Walk-through of a designed minibinder against a LytTR family DNA-binding domain protein

The target is a LytTR family transcriptional regulator DNA-binding domain-containing protein from Bacteroidales.

Target sequence: MKKTGKIQYKHVIKRQKSVTLSTIKAQISKSIKETDRKRFAMIEDKERYACVEANEILYAEGDDKTAVVYVSEQRTFPLSVPIKKAIKQLMSLNKMVTISENCIVNANHISELGENYVVVNGKKLKLDQDRLKDIQNEVCIINIYINC
Starting binder, the first "current lead": GREEERRAFRKFFDASKALEARAKAGEDVRAEIAEVAALANELDRMRREGKGTQRVMRMVQGMLFIVADALYAADPALLEALLSHFN

Structure prediction before any mutation:
């Protein structure tokens, strides 16, 4: 590691290469055979697009007209679509589970599970009782791996 | 000045969504593969010529990963066909 003569940050990983079709081809070729390969989601709102890796998604919530997708590093994507539409798109990703009709969370980011709530990124979210068993199954799988 | 790039990406995005859907449905997608590849090559050409952005190329990356997952699940040879069209 080279020192710059300034105060060192613990670790800053910079993106140093541009994205080209050639680098995409190489990344796909390498990644596609991996058993736990990264998955991506494309978030579209009107003519705006954002690409996020699935595990960066924390949770999404909304109503019959709008939705907000909350992503890592304090990014949010407010959408002019019903939350039900956003949930349908997100349900195809691994580890996405609904906690109510209007809220879906990434189980990988649940830090606390209560009888009627989950905590994701420090936010307490209401859990419908009929979803508790489904969430417990996801958390139990994670806990088994942690205890091994 | 970025209207050209936006139009090209929209064509690429729409073609890619259609390709993903048809591949998941088990349809013959060889023509759609060629179309998506041509549009991806056009966007990469725009980047090489200084007429494109890294923001768009990162979206192309994400969309191609999504398409690759669908093609590989349907038939690994379809993914190889897509990749073989990249310049």
């Amino acid at each position: 590691m080279k020192k710059t003569g300034k105060i060192q940050y613990k670790h800053v990983i910079k993106r140093q290469k541009s994205v080209t079709l050639s680098t995409i081809k190489a990344q796909i070729s390498k990644s596609i055979k991996e058993t736990d390969r990264k998955r991506f989601a494309m978030i579209e709102d009107k003519e705006r697009y954002a690409c996020v890796e699935a595990n960066e998604i924390l949770y999404a919530e909304g109503d019959d007209k709008t939705a907000v997708v909350y992503v890592s590093e304090q990014r949010t994507f407010p959408l002019s679509v019903p939350i039900k539409k956003a949930i349908k798109q997100l349900m195809s990703l691994n580890k996405m589970v609904t906690i109510s009709e209007n809220c879906i969370v990434n189980a990988n980011h649940i830090s606390e599970l209560g009888e009627n709530y989950v905590v994701v990124n420090g936010k307490k979210l209401k859990l419908d009782q009929d979803r508790l068993k489904d969430i417990q199954n996801e958390v139990c799988i994670i806990n088994i791996y942690i205890n091994c | 000045g970025r209207e050209e790039e936006r139009r090209a990406f929209r064509k690429f995005f729409d073609a890619s969504k259609a390709l993903e859907a048809r591949a998941k449905a088990g349809e013959d997608v060889r023509a759609e593969i060629a179309e998506v590849a041509a549009l991806a090559n056009e966007l990469d050409r725009m980047r090489r010529e200084g007429k494109g952005t890294q923001r768009v190329m990162r979206m192309v990356q994400g969309m191609l990963f999504i398409v690759a997952d669908a093609l590989y699940a349907a038939d690994p040879a379809l993914l190889e066909a897509l990749l073989s069209h990249f310049n």

Structures and binding effects here are all computed estimates; none has been tested in the laboratory.

1. The first step made one substitution, F9->K. Computed against the current lead, it was strongly negative for binding, so the lead stayed as it was. Position 9 is on the binder's helix 1, where F9 had packed against target Y49. K9 found no lasting partner, and nearby binder residues F13 and M59 lost contacts too, including M59's with Y49. A likely reason is that a charged, flexible chain is a poor replacement for an aromatic ring beside a tyrosine.

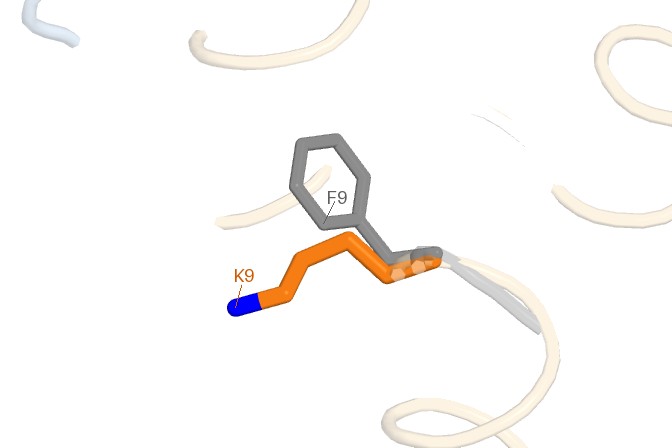
F9->K, with the old side chain in gray and the new one in orange; target residues would be blue, but none is close enough to be drawn. Throughout, dashed lines are the polar contacts of just the one model drawn; some don't hold up in repeat predictions, and the text doesn't count them.

2. The next step paired G62->L + L83->F. With both in place, affinity for the target was predicted to decrease by a large margin, and the lead was kept. G62, on helix 3, had only grazed target F40, M42 and C51; L62 reached I13 instead. On helix 4, F83 still packed on K25 and I28 but lost the hydrogen bond from its backbone to K25. The whole binder also shifted, costing F9 and F13 contacts on helix 1. Perhaps leucine was too bulky where glycine had been, though this pair alone cannot say which substitution mattered more.

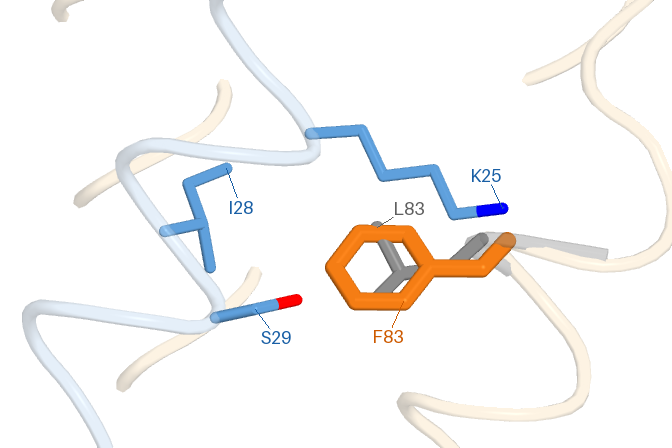
L83->F beside target residues K25, I28 and S29.

3. This step combined R10->N + D69->N. Once they were introduced, the predicted verdict was a severe impairment, and the lead did not change. In the lead, R10 on helix 1 formed a salt bridge with target E47, and D69 on helix 3 formed salt bridges with R37 and R39. The variant's modelled placement was too uncertain to compare contacts. Asparagine is polar but uncharged, so losing charge pairing at both ends is a plausible cause, with the two shares unknown.

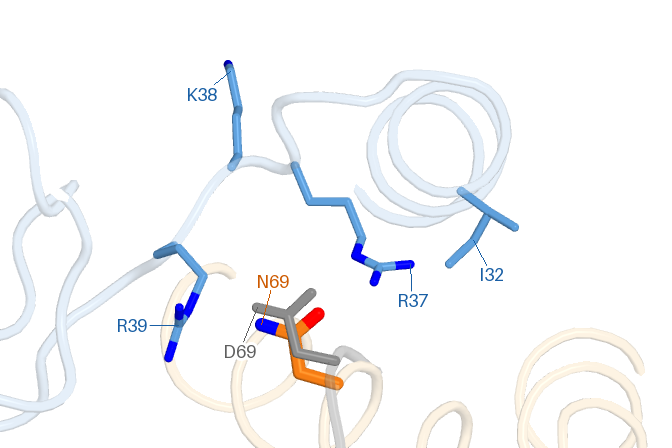
D69->N beside target residues I32, R37, K38 and R39.

4. Next came R10->Y + I66->S. As for this pair, the binder ended up with plainly weaker predicted binding, and the lead carried on unchanged. Y10 did not replace the salt bridge to target E47. On helix 3, I66 had packed on F40, A41 and M42, whereas S66 held no stable contact. The binder shifted, and F9 and F13 lost contacts as well. Serine is probably too small and polar for that greasy patch, but the loss of R10's charge may have contributed.

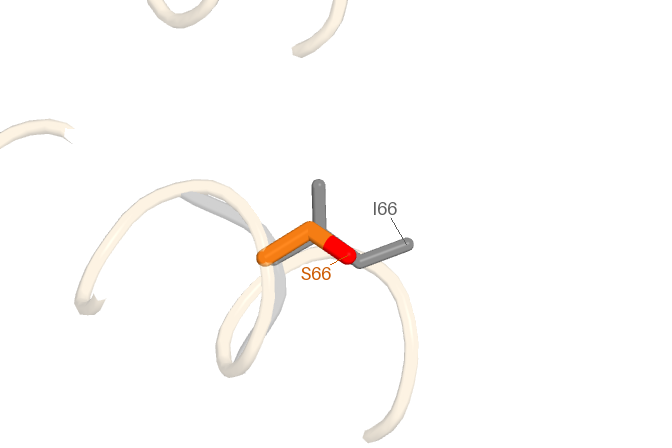
I66->S, with no target residue close enough to be drawn.

5. This step tried Q61->I + D69->A. Comment on the pair: in the model it seemed to hurt binding badly, so the lead stayed put. Q61, on helix 3, had packed on target V19 and I24 and hydrogen-bonded to Q27; D69 had its salt bridges to R37 and R39. No trustworthy placement emerged for the variant, so its new contacts cannot be read. Both new side chains are nonpolar and unable to replace those polar links, which may be the reason, but the pair cannot be separated.

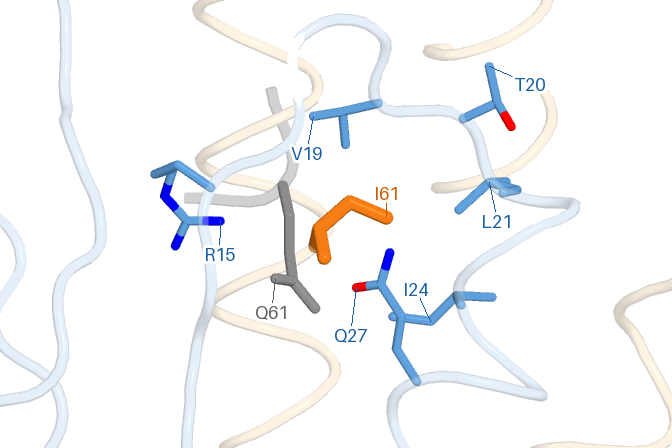
Q61->I beside target residues R15, V19, T20, L21, I24 and Q27.

6. Here the substitutions were R47->E + M57->A. Computed against the current lead, they were flat for binding, and the lead was not replaced. R47, on helix 2, had packed on target T20; E47 of the binder had no steady contact. M57, on helix 3, had packed on V19 and T20, and A57 kept only V19. Neighboring R58 picked up a contact with V19, which may have offset part of the loss. This edge of the interface appears tolerant, at least to these two changes together.

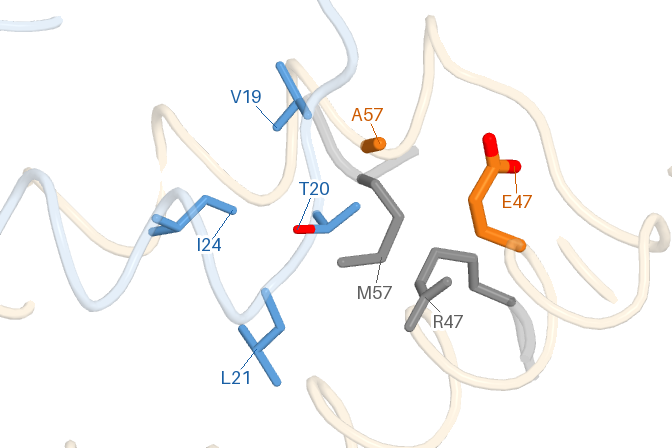
R47->E and M57->A beside target residues V19, T20, L21 and I24.

7. The following step joined F13->Y + Q61->E. With these in place, affinity for the target was predicted to increase, and the variant became the current lead. Y13, on helix 1, kept F13's packing on target M42, E44 and Y49. E61, on helix 3, still packed on V19 and I24 but gave up the hydrogen bond to Q27. One possible benefit is tyrosine's hydroxyl, which adds polarity near E44 without losing the ring. The contacts do not settle which substitution helped.

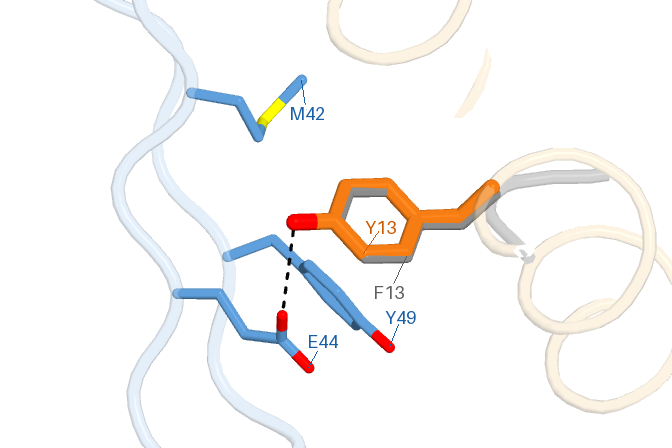
F13->Y beside target residues M42, E44 and Y49.

8. To that lead, this step added M59->L + F86->L. Once introduced, they brought a predicted verdict of improvement, and both were carried forward. On helix 3, M59 had packed on target Y49; L59 packed on M42, Y49 and A50. In the loop after helix 4, L86 kept the packing on L21 and K25 and added a hydrogen bond from its own backbone to K25. R55 also gained one to the backbone of Y49. Leucine probably suits these nonpolar surfaces, though credit cannot be divided between the two.

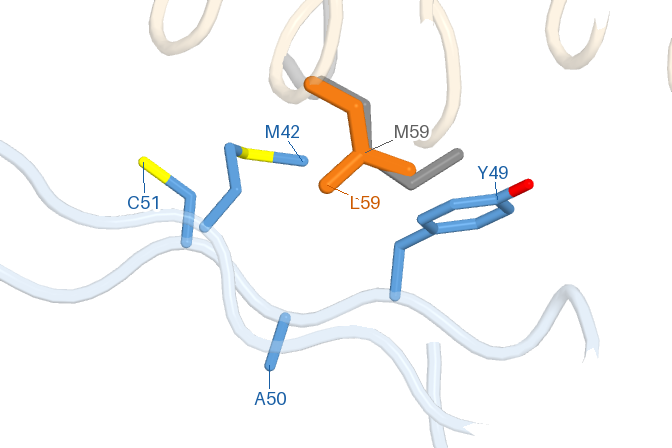
M59->L beside target residues M42, Y49, A50 and C51.

9. This step made a single substitution, I66->W. As for this variant, the binder ended up binding much worse by prediction, and the lead was retained. I66 had packed on target F40, A41 and M42; W66 kept only M42. Elsewhere, R6 lost its salt bridge with E47, and R55 its hydrogen bond to the backbone of Y49. The likeliest explanation is size: tryptophan is nonpolar enough for this patch but far larger than isoleucine.

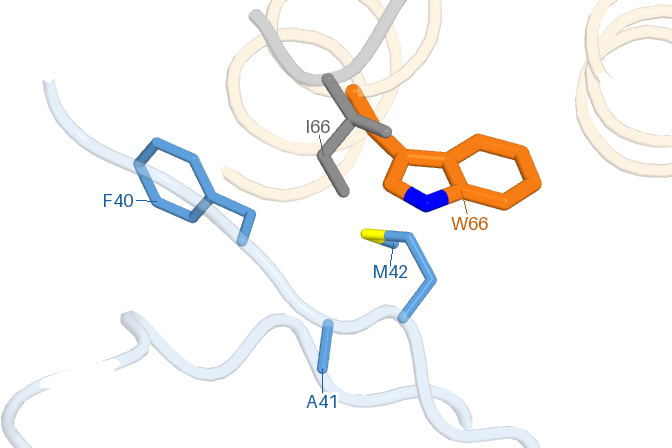
I66->W beside target residues F40, A41 and M42.

10. Next was F65->E + D69->E, both on helix 3. Comment on the pair: it seemed, computationally, to hurt binding severely, and the lead stood. F65 had packed on target Q27, I28 and F40, but E65 only brushed Q27 and I28. D69 had paired with R37 and packed on R39; E69, despite keeping the negative charge, held neither. L83's backbone also lost its hydrogen bond to K25. Replacing an aromatic ring with a charge beside I28 and F40 probably did harm, though D69->E may share the blame.

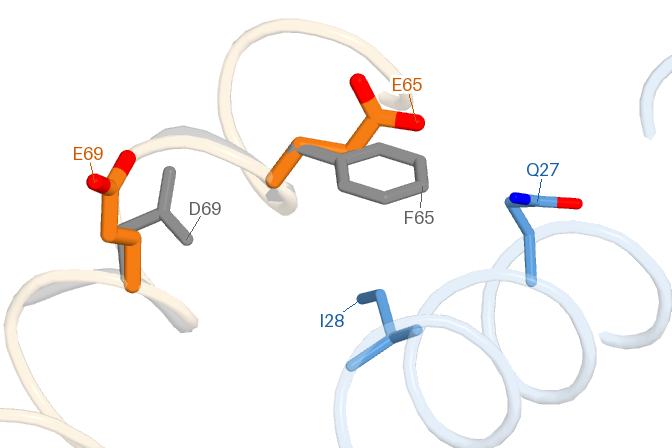
F65->E and D69->E beside target residues Q27 and I28.

11. This step tested R10->D + L86->V. Computed against the current lead, the pair was negative for binding, and the lead was kept. In this lead, R10 touched target Y49 only lightly, while D10 formed a hydrogen bond with it. V86 kept both the packing on L21 and K25 and the backbone hydrogen bond to K25, and L59 gained C51. The listed contacts therefore do not explain the loss. One possibility is that a negative charge at position 10 is unwelcome near the target's acidic E47.

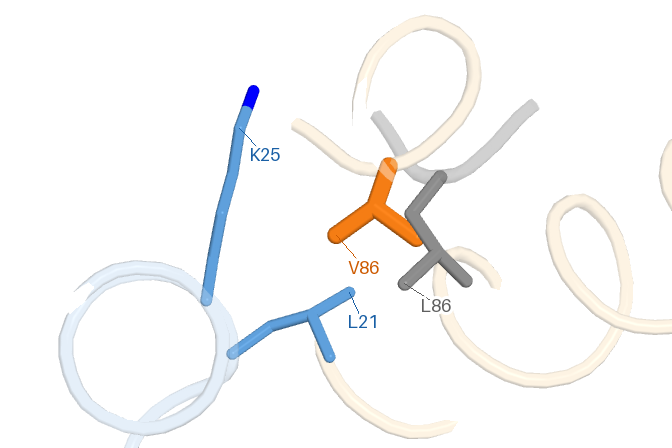
L86->V beside target residues L21 and K25.

12. The next substitution was L64->R, alone on helix 3. With it in place, affinity was predicted to decrease sharply, so the lead did not move. L64 had packed on target I24; R64 packed on I24 and also I28, and L83 gained I28. Against that, Q54 lost a hydrogen bond to S18, and A68 lost its packing on I28. More contacts at position 64 did not mean a better design, perhaps because a positive charge sits poorly among isoleucines.

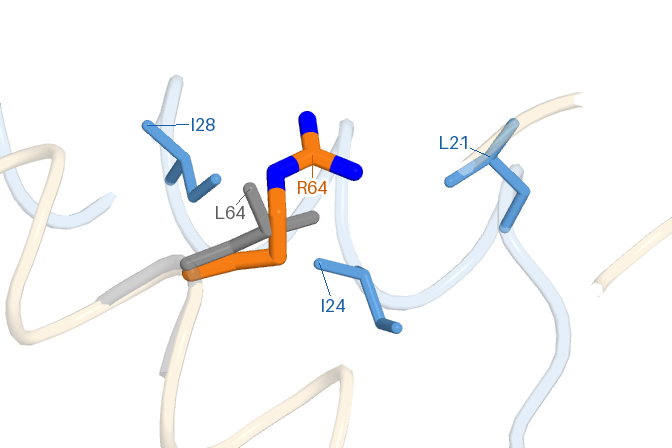
L64->R beside target residues L21, I24 and I28.

13. This step combined D44->L + Y72->F. Once introduced, they gave a predicted verdict of heavy impairment, and the lead remained. D44, on helix 2, had used its side chain to hydrogen-bond to the backbone of target L21, while Y72, on helix 3, had packed on I32. The variant's placement could not be modelled reliably. Leucine cannot make D44's side-chain hydrogen bond, a plausible cause, but the effect of Y72->F was never isolated.

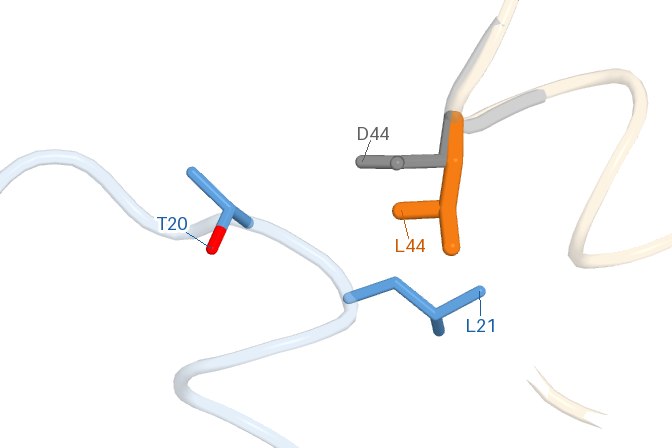
D44->L beside target residues T20 and L21.

14. Here the only substitution was R22->K, on helix 1. As for this variant, the binder ended up with better predicted binding, and it became the current lead. Neither R22 nor K22 had a steady contact with the target, and the positive charge was preserved. Nothing in the contacts explains the gain, so it offers little to generalize from.

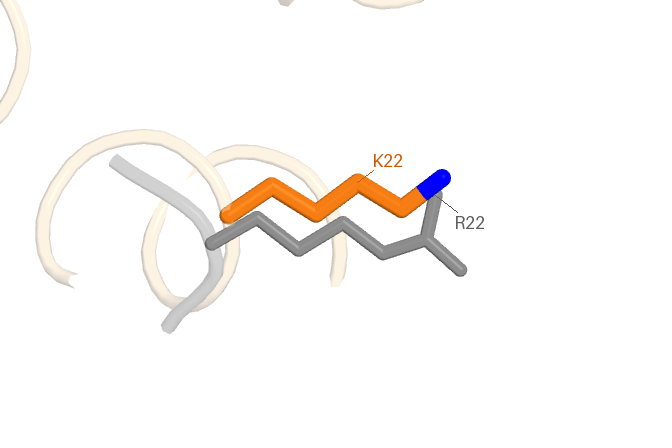
R22->K, with no target residue close enough to be drawn.

15. L83->F returned, this time alone and on the newer lead. Comment on this substitution: it seemed not to matter for predicted binding, and L83 was kept. F83 lost the backbone hydrogen bond to target K25 but packed on I28 as well as K25. R10 gained packing on E47 and F65 on S31, while L79 lost I28. These gains and losses may roughly cancel. The result also hints that G62->L did most of the damage in step 2, although the surrounding design had changed since.

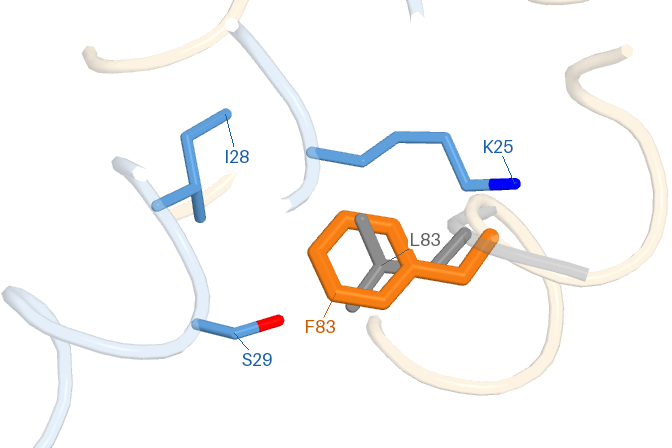
L83->F beside target residues K25, I28 and S29.

16. The next pair was F9->I + I66->Y. Computed against the current lead, it was strongly negative for binding, and the lead held. I9 only skimmed target Y49, where F9 had packed. Y66 packed on M42 but gave up F40 and A41. R6 lost its salt bridge with E47, Y13 its packing on E44, and L59 its packing on Y49. The bulk of tyrosine at position 66 may be to blame, as may the missing ring at position 9.

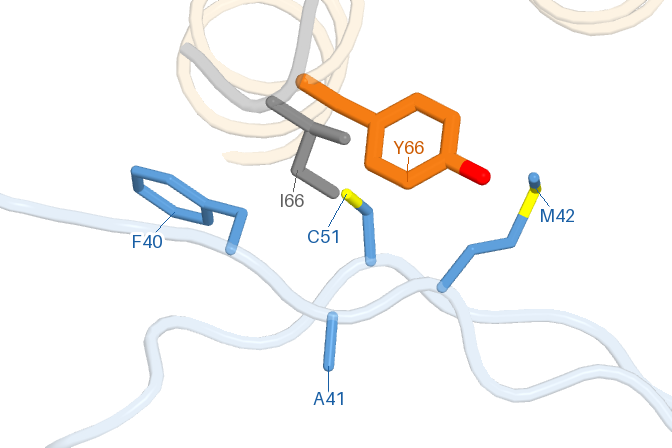
I66->Y beside target residues F40, A41, M42 and C51.

17. This step paired Y13->F + D69->N. With both in place, affinity for the target was predicted to decrease, so the lead was unchanged. F13 kept the packing on target M42, E44 and Y49 but lost Y13's hydrogen bond to E44. N69 exchanged the salt bridge with R37 for hydrogen bonds to R37 and to the backbone of K38. F65 gained S31 and K38, while L79 lost I28. Losing a charged partner for R37 is one likely cost, but the two substitutions cannot be separated.

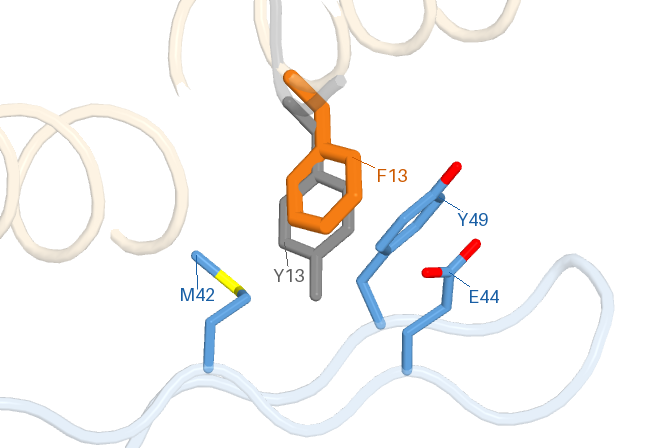
Y13->F beside target residues M42, E44 and Y49.

The best design overall was the lead from step 14, carrying F13->Y, Q61->E, M59->L, F86->L and R22->K. It was predicted to bind far better than the start.

Final binder: GREEERRAFRKFYDASKALEAKAKAGEDVRAEIAEVAALANELDRMRREGKGTQRVMRLVEGMLFIVADALYAADPALLEALLSHLN

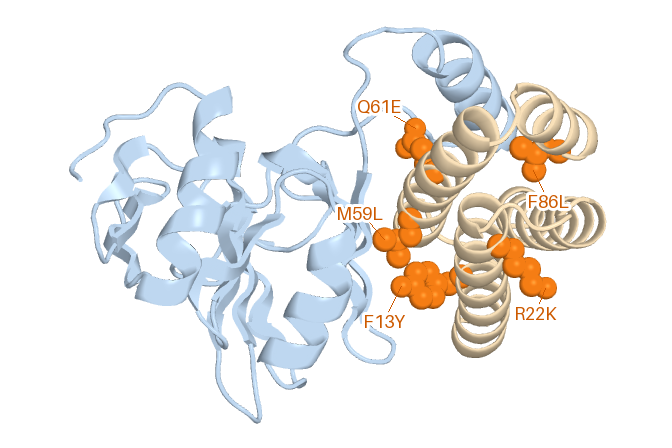
The whole final complex, with the target in pale blue, the binder in pale orange and the side chains that differ from the start as orange spheres.

What this target wants, as far as the predictions show, is a greasy helix 3 framed by well-placed polar and charged groups. At position 66, they favor a mid-sized nonpolar side chain against target F40 and A41: serine, tryptophan and tyrosine all came with losses, and tryptophan did so alone. Position 64 should stay nonpolar beside I24, since arginine alone was costly. F65 probably needs its ring near I28 and F40, and leucine at 59 suits Y49 and A50, though neither was tested alone. On helix 1, the predictions favor an aromatic at position 9 against Y49, and tyrosine at 13 looks preferable to phenylalanine near E44, with some doubt because other substitutions always came with it.

Charge matters at the rim. Every replacement of D69, which faces R37, accompanied a loss, even glutamate, and every replacement of R10, near E47, did too; all were made in pairs, so these are strong hints and not proof. D44 is probably worth keeping for its link to the backbone of L21. Positions 47, 57 and 83 look more forgiving. The predictions advise against putting charge into the nonpolar center, adding bulk at 66 and probably 62, or judging a design by its number of contacts alone.